Student: The target is a Tyr recombinase domain-containing protein from Subdoligranulum variabile, possibly just one domain of it: MARADWVQPDFLGLVLQSLMPANRLVLLLMMQTGLRVGDALALRSEQLRSGQRITIKEEKTGKSRRIYIKKPLYDALLAQCGRWWVFSGRLDERRHRSRQAVWKDLKRSAALWRAPLDAGGKTNWGTHTARKVWAVAELKRTGSIQTVQREMNHSSPEITYLYALADVIAARRTPAGGAQKATSKRPGRG

The starting design is a 94-residue minibinder: DEERLERAEELNEEIERMIRRMRRMIERLIYHPEEISRRKLRRLRRLLRRIIRRLSQFAEVLGGNLEFIDNAEFFVNVLIAPAIWIEKQERKLQ

Predicted structure:
């Protein structure tokens, strides 16, 4: 019974790992907490810094909801959060990252891997993707968060080179839009 | 400048084609894990290295073009996933 009736963990890992780092964290947060994408993107840095247990008011329902962010994800979110938003906009740090940017990246990644998130063979990464990914969340321990955190340990030469190349590419983008170059680099990291 | 743009477009398309090829190889092995072997993982790693070389060349000709910069970032992230997956499979065969 090698063929499961559910999403293969390796596919989910490949899709998630292929996302831009910030977008991957948005989806991991949605998977762990069940938040809708809009509520995940609206999480403020001050809320995150208050601790792993956070009360939010859901945009669509108006209901208050308590979420708990497990330590590995919590630490990853803290390491990259902006001044105002956990997920800052790339062109304007005073705005959070757009849901369109997240969904565009996810659809591109899912199409690349032909990742069937349901048994019907069609992948609906739009409105129902978070629910499908949430249903697989208990299986993610083999793919998503572990993969991100282990990338720093004993990486192959290819992985090491790719991270170096990522830095070179990112540097070409950063100062063009009038962004505060000095403030976008997190001080104190060493 | 026109030559740089044409080169960037060629590299972008070539990298996409090679990534689709690597995707097909990995997809086959995910759905048929009994076919995973040291030989197939070495072939995947060789293809990965070829793609990385093209991506390095692409990075040199991006200019200020935001679409190419976005694509280059996407390609880096896409390539990290199979690199990690290959390493994991190699460890399982040990």
């Amino acid at each position: 019974m090698a063929r499961a009736d559910w999403v293969q963990p390796d596919f989910l890992g490949l899709v998630l790992q292929s996302l831009m780092p910030a977008n991957r964290l948005v989806l991991l947060l949605m998977m762990q907490t069940g938040l809708r994408v809009g509520d995940a993107l609206a999480l403020r840095s001050e809320q995150l810094r208050s601790g792993q247990r956070i009360t939010i008011k859901e945009e669509k329902t108006g209901k208050s909801r308590r979420i708990y962010i497990k330590k590995p994800l919590y630490d990853a979110l803290l390491a990259q959060c902006g001044r105002w938003w956990v997920f800052s906009g790339r062109l304007d740090e005073r705005r959070h990252r757009s849901r369109q940017a997240v969904w565009k990246d996810l659809k591109r990644s899912a199409a690349l891997w032909r990742a069937p998130l349901d048994a019907g063979g069609k992948t609906n990464w739009g409105t129902h993707t978070a629910r499908k990914v949430w249903a697989v969340a208990e299986l993610k321990r083999t793919g998503s968060i572990q993969t991100v955190q282990r990338e720093m340990n004993h990486s192959s030469p290819e992985i090491t080179y790719l991270y170096a190349l990522a830095d070179v590419i990112a540097a070409r983008r950063t100062p063009a839009g009038g962004a505060q170059k000095a403030t976008s680099k997190r001080p104190g990291r060493g | 400048d026109e030559e740089r743009l044409e080169r960037a477009e060629e590299l972008n398309e070539e990298i996409e084609r090679m990534i689709r090829r690597m995707r097909r190889m990995i997809e086959r092995l995910i759905y048929h894990p009994e076919e995973i072997s040291r030989r197939k993982l070495r072939r995947l790693r060789r293809l990965l290295r070829r793609i990385i070389r093209r991506l390095s060349q692409f990075a040199e000709v991006l200019g200020g073009n935001l679409e190419f910069i976005d694509n280059a970032e996407f390609f880096v992230n896409v390539l990290i996933a199979p690199a990690i997956w290959i390493e994991k499979q190699e460890r399982k065969l040990q």

Where do they meet?

Tutor: Binder helix 1 lies against the target's F11, L112, W113 and R114, and helix 2 against its E158, Y161 and L165. Helix 3 runs between them, touching target residues including L14, Q17, L162, I169 and R173. Every structure and outcome here comes from a prediction model, and none is a laboratory measurement.

Student: What do the binder substitutions R20E and D70N do?

Tutor: Predicted affinity increases greatly, and this mutant becomes the best design so far. N70 hydrogen-bonds to the target's R173, where D70 forms a salt bridge, and binder F74 gains contact with target L112. Position 20 makes no steady contact either way. Trimming positive charge from an arginine-rich helix may help, but the contacts don't explain so large a gain.

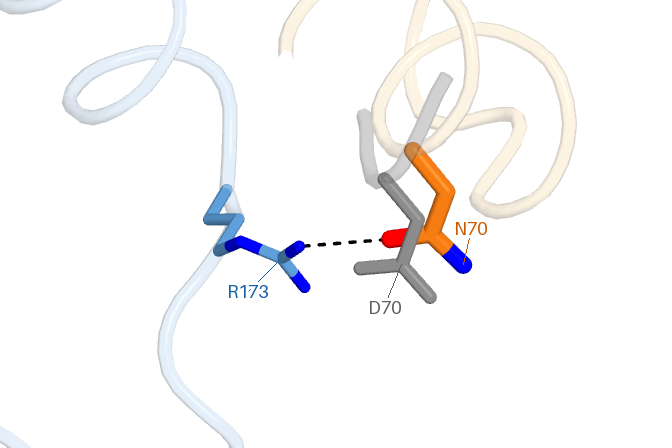
D70N beside target R173, with the old side chain gray, the new one orange and target residues blue. In every panel, a dashed line is a polar contact in that particular model; only those that persist from model to model count as bonds in the text.

Student: Building on that, what about R45N, A59E and F74Q?

Tutor: Predicted affinity is far lower, and the model cannot place the binder reliably. The substitutions remove R45's salt bridge to target E158 and the F74 ring that rests on target R108 and L112. They also put a charge at position 59, whose backbone hydrogen-bonds to target R172. Any could be responsible.

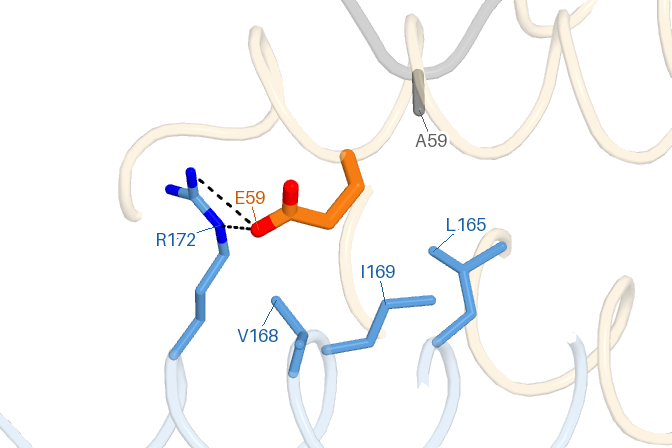
A59E with target L165, V168, I169 and R172.

Student: And R23Q with I84M?

Tutor: This mutant is far inferior by the score, with no dependable binding arrangement. In the best design so far, R23 touches target W113, and I84 touches target Q17 and H154. Those contacts don't reveal what goes amiss.

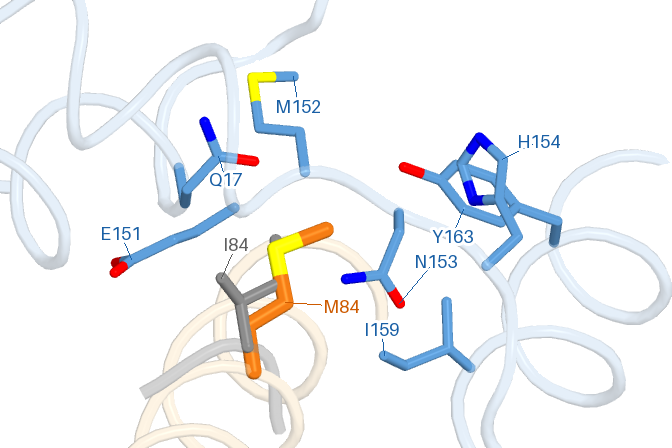
I84M near target Q17, E151, H154 and I159.

Student: How do E27V, I52L and S56N fare?

Tutor: Predicted affinity decreases. V27 keeps contact with target F11 and adds P116, while N56 keeps the hydrogen bond to target Y161. However, L52 and the binder's R49 both stop packing against target E158, so helix 2 may fit less snugly.

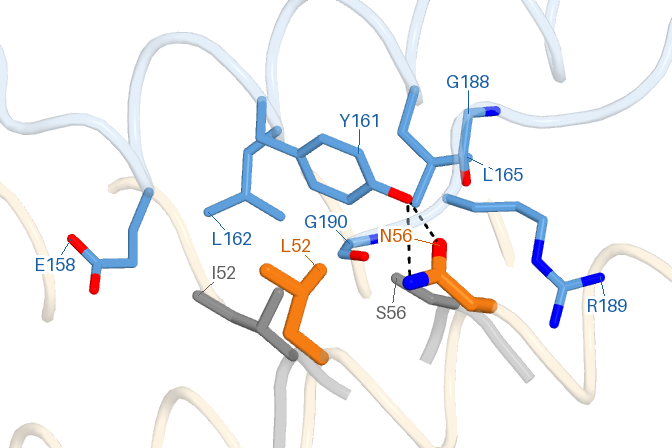
I52L and S56N with target E158, Y161 and L162.

Student: What about I84Q and K88E?

Tutor: Predicted affinity decreases sharply, and the binder's position becomes uncertain. K88 forms a salt bridge with target D10, which glutamate would probably repel. Q84 also makes a nonpolar contact against target Q17 and H154 polar.

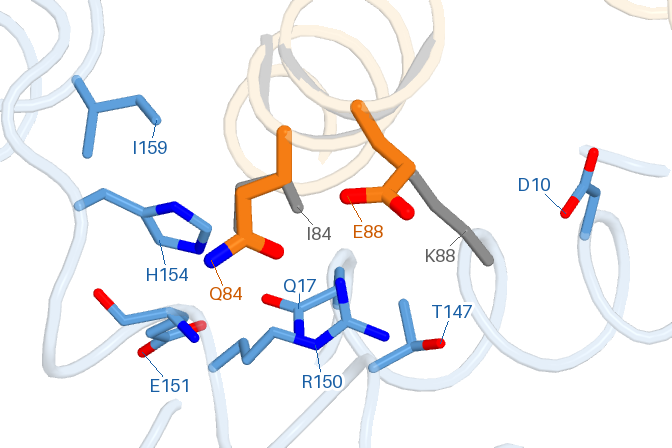
I84Q and K88E overlaid on the earlier pose, near target D10, Q17 and H154.

Student: Suppose we take N70K, I84F and E87K.

Tutor: That is inferior by the score. N70's hydrogen bond to target R173 gives way to a glancing contact from a like-charged lysine, and K87 loses E87's hydrogen bond to target H154. F84 moves to target V148, Q149, M152 and I159. The lost bonds may matter, though nothing isolates them.

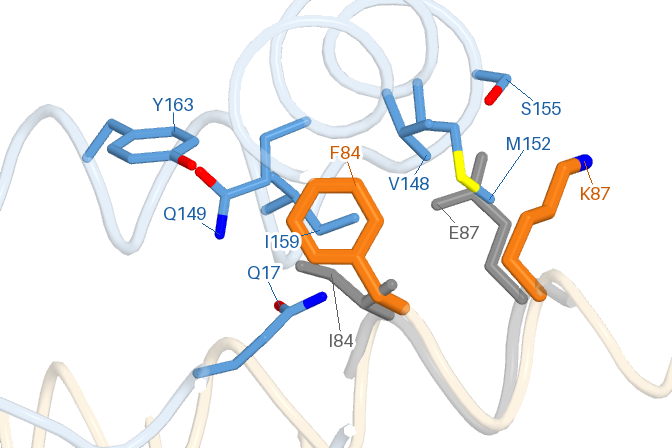
I84F and E87K with target V148, Q149, M152 and I159.

Student: And Y31N, L55R and S56L?

Tutor: Predicted affinity is much lower, with no clear placement. Y31 ordinarily rests on target F11, L55 rests on target L165, and S56 hydrogen-bonds to target Y161. Each substitution swaps polar and nonpolar character, plausibly mismatching its partner.

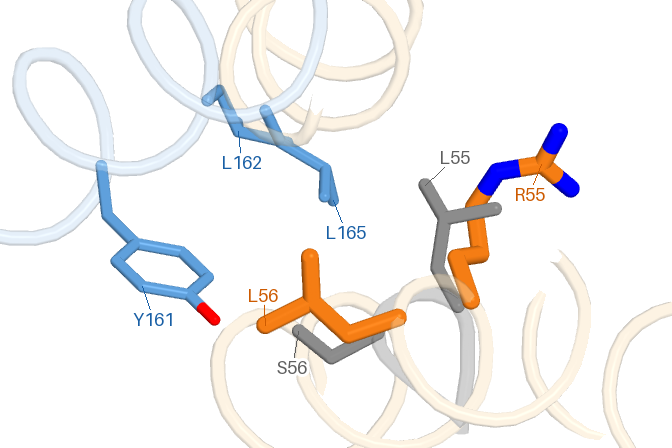
L55R and S56L overlaid on the earlier pose, beside target Y161, L162 and L165.

Student: What happens with A83L, I84F and Q89I?

Tutor: Predicted affinity is higher, so all three carry forward. L83 reaches target E158 as well as I159. F84 keeps target Q17 and H154 and adds E151 and I159, while I89 has no steady partner. Broader packing may explain the gain. Since I84F also appears in a losing mutant, its accompanying substitutions evidently matter.

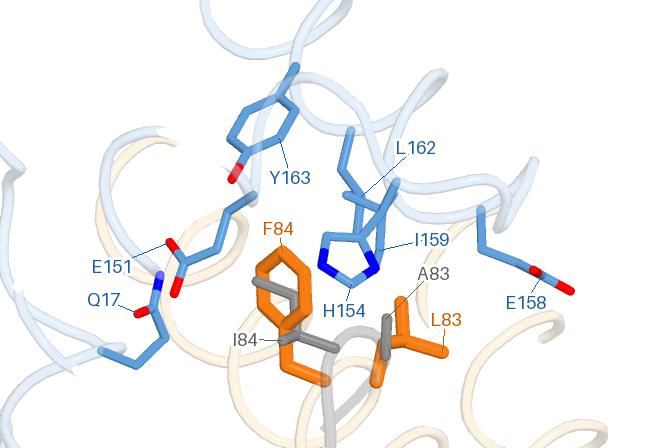
I84F and A83L with target Q17, E151, H154, E158 and I159.

Student: From there, A72T and V76M?

Tutor: Predicted affinity decreases steeply, and no reliable complex emerges. A72 sits against target I169, and V76 against target L162. Both replacements are larger, so crowding is a reasonable guess.

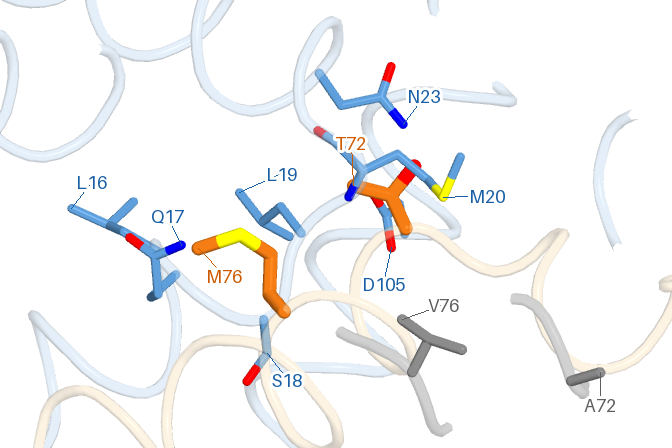
V76M and A72T overlaid on the earlier pose, with target Q17, S18, L19 and M20.

Student: What about A59G, E73I and N77D?

Tutor: By the score it is far inferior, and its placement is unresolved. Isoleucine cannot make E73's salt bridges to target R90 and R173. Glycine lacks the methyl group that touches target I169, and D77 brings a charge to the contact with target S18 and L19.

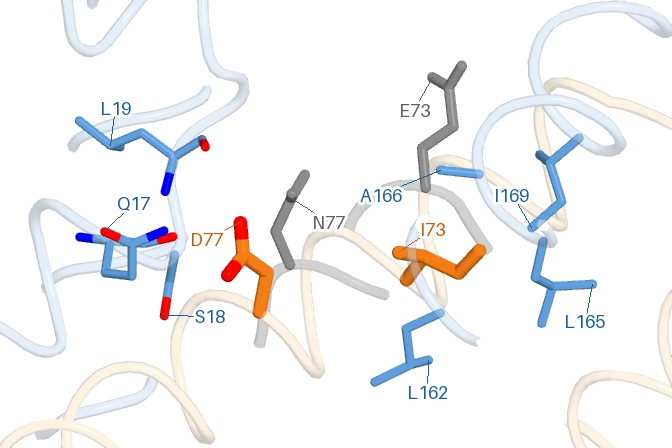
E73I and N77D overlaid on the earlier pose, near target S18, L19 and I169.

Student: And I19A with E87D?

Tutor: Predicted affinity is far lower, again without a trustworthy pose. Binder I19 only grazes target L112, but may support the binder's own fold. Aspartate may be too short to preserve E87's hydrogen bond to target H154.

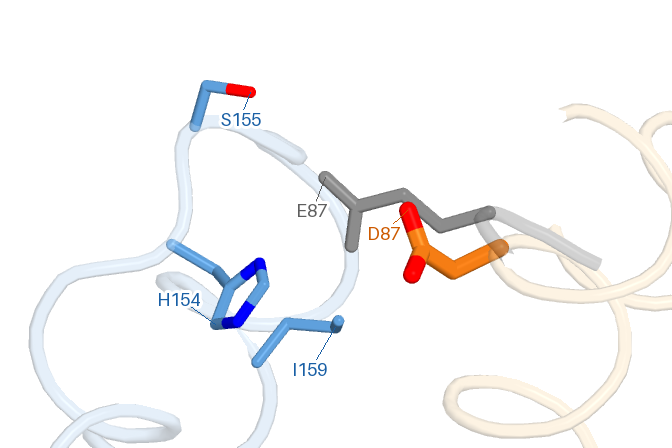
E87D overlaid on the earlier pose, beside target H154, S155 and I159.

Student: How about E3K, E27N and F84W?

Tutor: Predicted affinity is essentially unchanged, so these are not kept. Position 3 has no steady contact. N27 retains target F11 and gains a hydrogen bond to the target's W113 backbone. W84 keeps target Q17 but trades E151, H154 and I159 for G13 and L14, suggesting room for different large side chains.

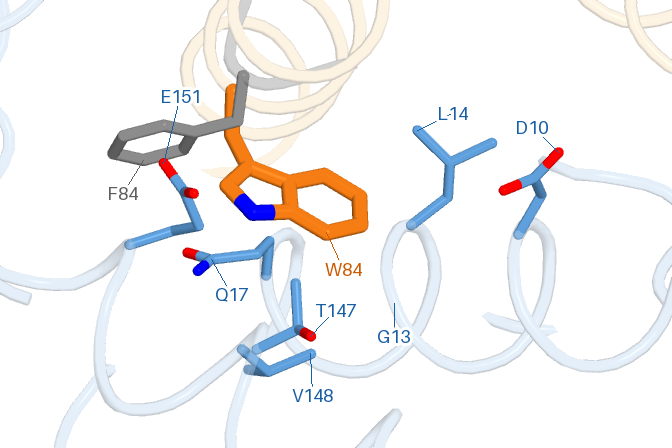
F84W with target G13, L14, Q17 and E151.

Student: What do E73Y, A81L and K88R do?

Tutor: Predicted affinity decreases greatly, and the binder shifts. Y73 loses the salt bridges to target R90 and R173, and R88 leaves target D10 for the backbone of W6 and Q8. L81 adds target G13, but binder M22 and I26 come off target W113. The extra bulk may displace the binder.

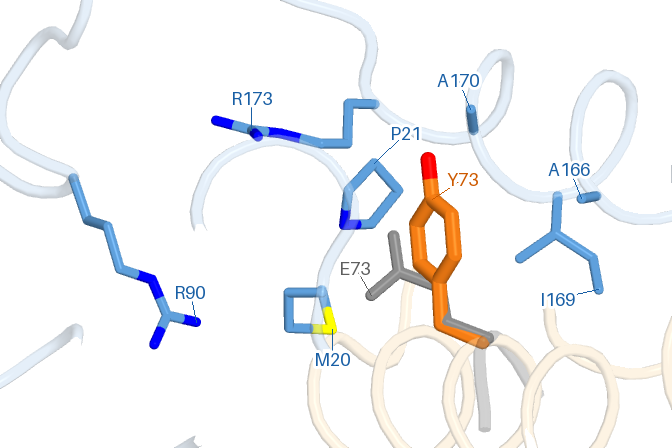
E73Y with target M20, P21, R90, I169 and R173.

Student: And R23Q, P82A and L83A?

Tutor: This mutant is superior by the score and becomes the best design so far. R23 lies near the target's like-charged R114, whereas Q23 touches target L112 and W113 and hydrogen-bonds to the W113 backbone. Binder E27 now forms a salt bridge with R114, although binder R24 also approaches it. A82 loses most of proline's contact with W113 but may steady helix 3, and position 83 returns to alanine against target I159. R23Q fares badly alongside I84M, so it cannot take the credit alone.

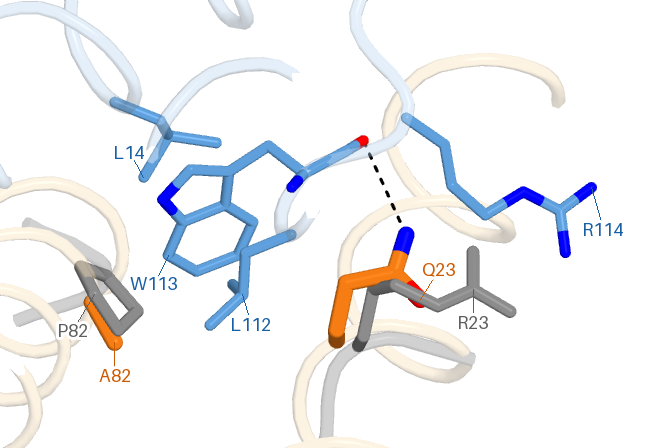
R23Q and P82A with target L14, L112, W113 and R114.

Student: On that design, what about Q23W, I30L and N77T?

Tutor: Predicted affinity is much lower, and the binder moves. W23 loses Q23's contacts, L30 loses target D10 and F11, and T77 leaves target S18 to brush F11. Helix 1 seems to lose its footing, though the trigger is unclear.

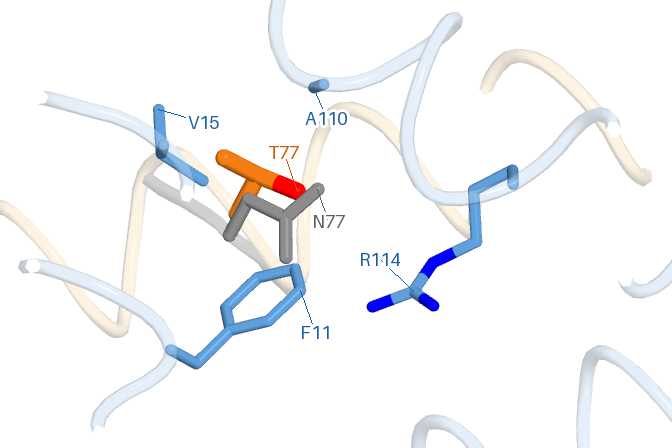
N77T with the old binder overlaid on the new pose, near target F11, V15, A110 and R114.

Student: And L62Q with F74Y?

Tutor: It is far inferior by the score, with no convincing placement. L62 rests on target I169, and F74 on target R108, S109 and L112. Both substitutions add polar groups, which may be costly to bury.

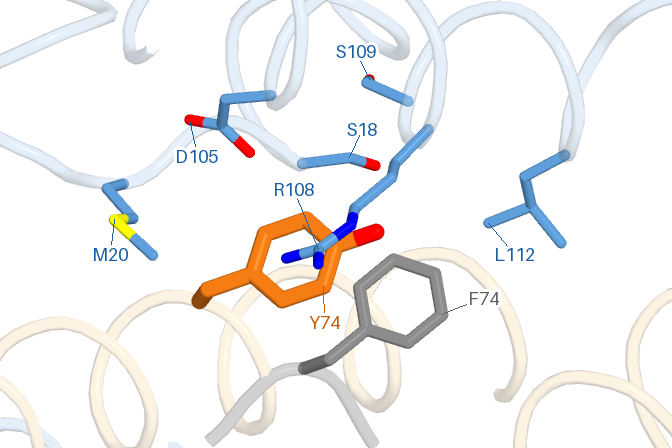
F74Y with target R108, S109 and L112.

Student: What about Q23R, F84M and E87N?

Tutor: Predicted affinity stays about level, and the best design so far stands. R23 gives up the backbone hydrogen bond to target W113, while binder E20 gains a salt bridge to target R114. M84 touches target Q17 and M152, and N87 hydrogen-bonds to target S156. Gains and losses may cancel, and methionine at 84 is evidently tolerable here.

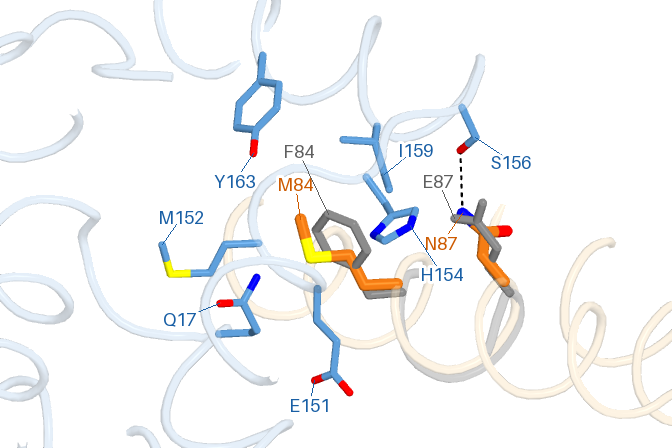
F84M and E87N with target Q17, M152 and S156.

Student: And N77Y, V78M and I80Y?

Tutor: Predicted affinity decreases drastically, leaving the pose undetermined. N77 meets target S18, V78 meets target L112 and W113, and I80 meets target Q17, L162 and Y163. Enlarging all three probably overfills the middle of the interface.

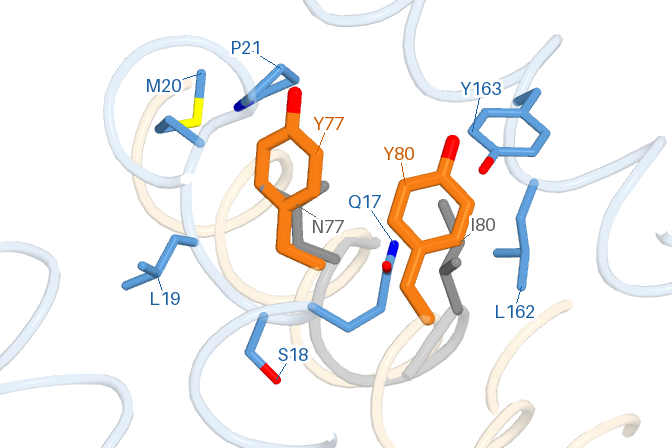
I80Y and N77Y overlaid on the earlier pose, near target Q17, S18, L162 and Y163.

Student: Which design is best overall?

Tutor: The one carrying R20E, R23Q, D70N, P82A, I84F and Q89I. Its predicted affinity is far higher than the starting design's, and its interface is confidently modelled: DEERLERAEELNEEIERMIERMQRMIERLIYHPEEISRRKLRRLRRLLRRIIRRLSQFAEVLGGNLEFINNAEFFVNVLIAAAFWIEKIERKLQ

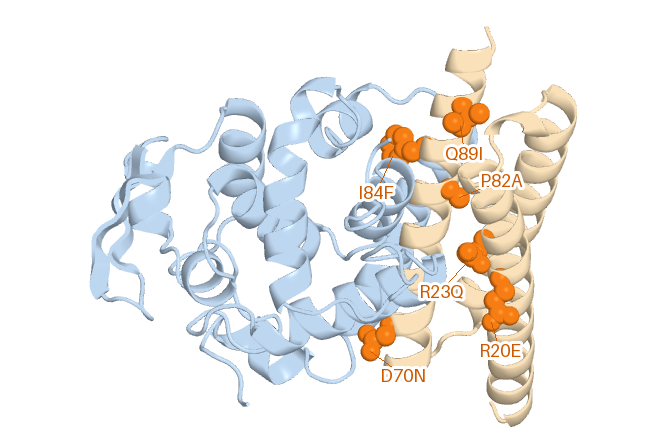
The final complex, with the target pale blue, the binder pale orange and side chains that differ from the start as orange spheres.

Student: So what does this target want from a binder?

Tutor: The predictions favor a closely fitted helix 3, with compact residues at 72, 76, 77, 78 and 81, isoleucine at 80 and phenylalanine at 74. Position 84 has room for phenylalanine, tryptophan or methionine, depending on context. On the flanks, they favor binder I30 and Y31 on target F11, I52 and L55 on target L162 and L165, and L62 on target I169.

The favored polar pairs, binder first, are R45 and R49 with E158, S56 with Y161, N70 with R173, E73 with R90 and R173, K88 with D10, and Q23 with the W113 backbone. The predictions disfavor enlarging the central residues, making nonpolar contacts polar, and breaking the salt bridges at 73 and 88. Because the substitutions come in groups, these patterns are firmer than any verdict on a single residue.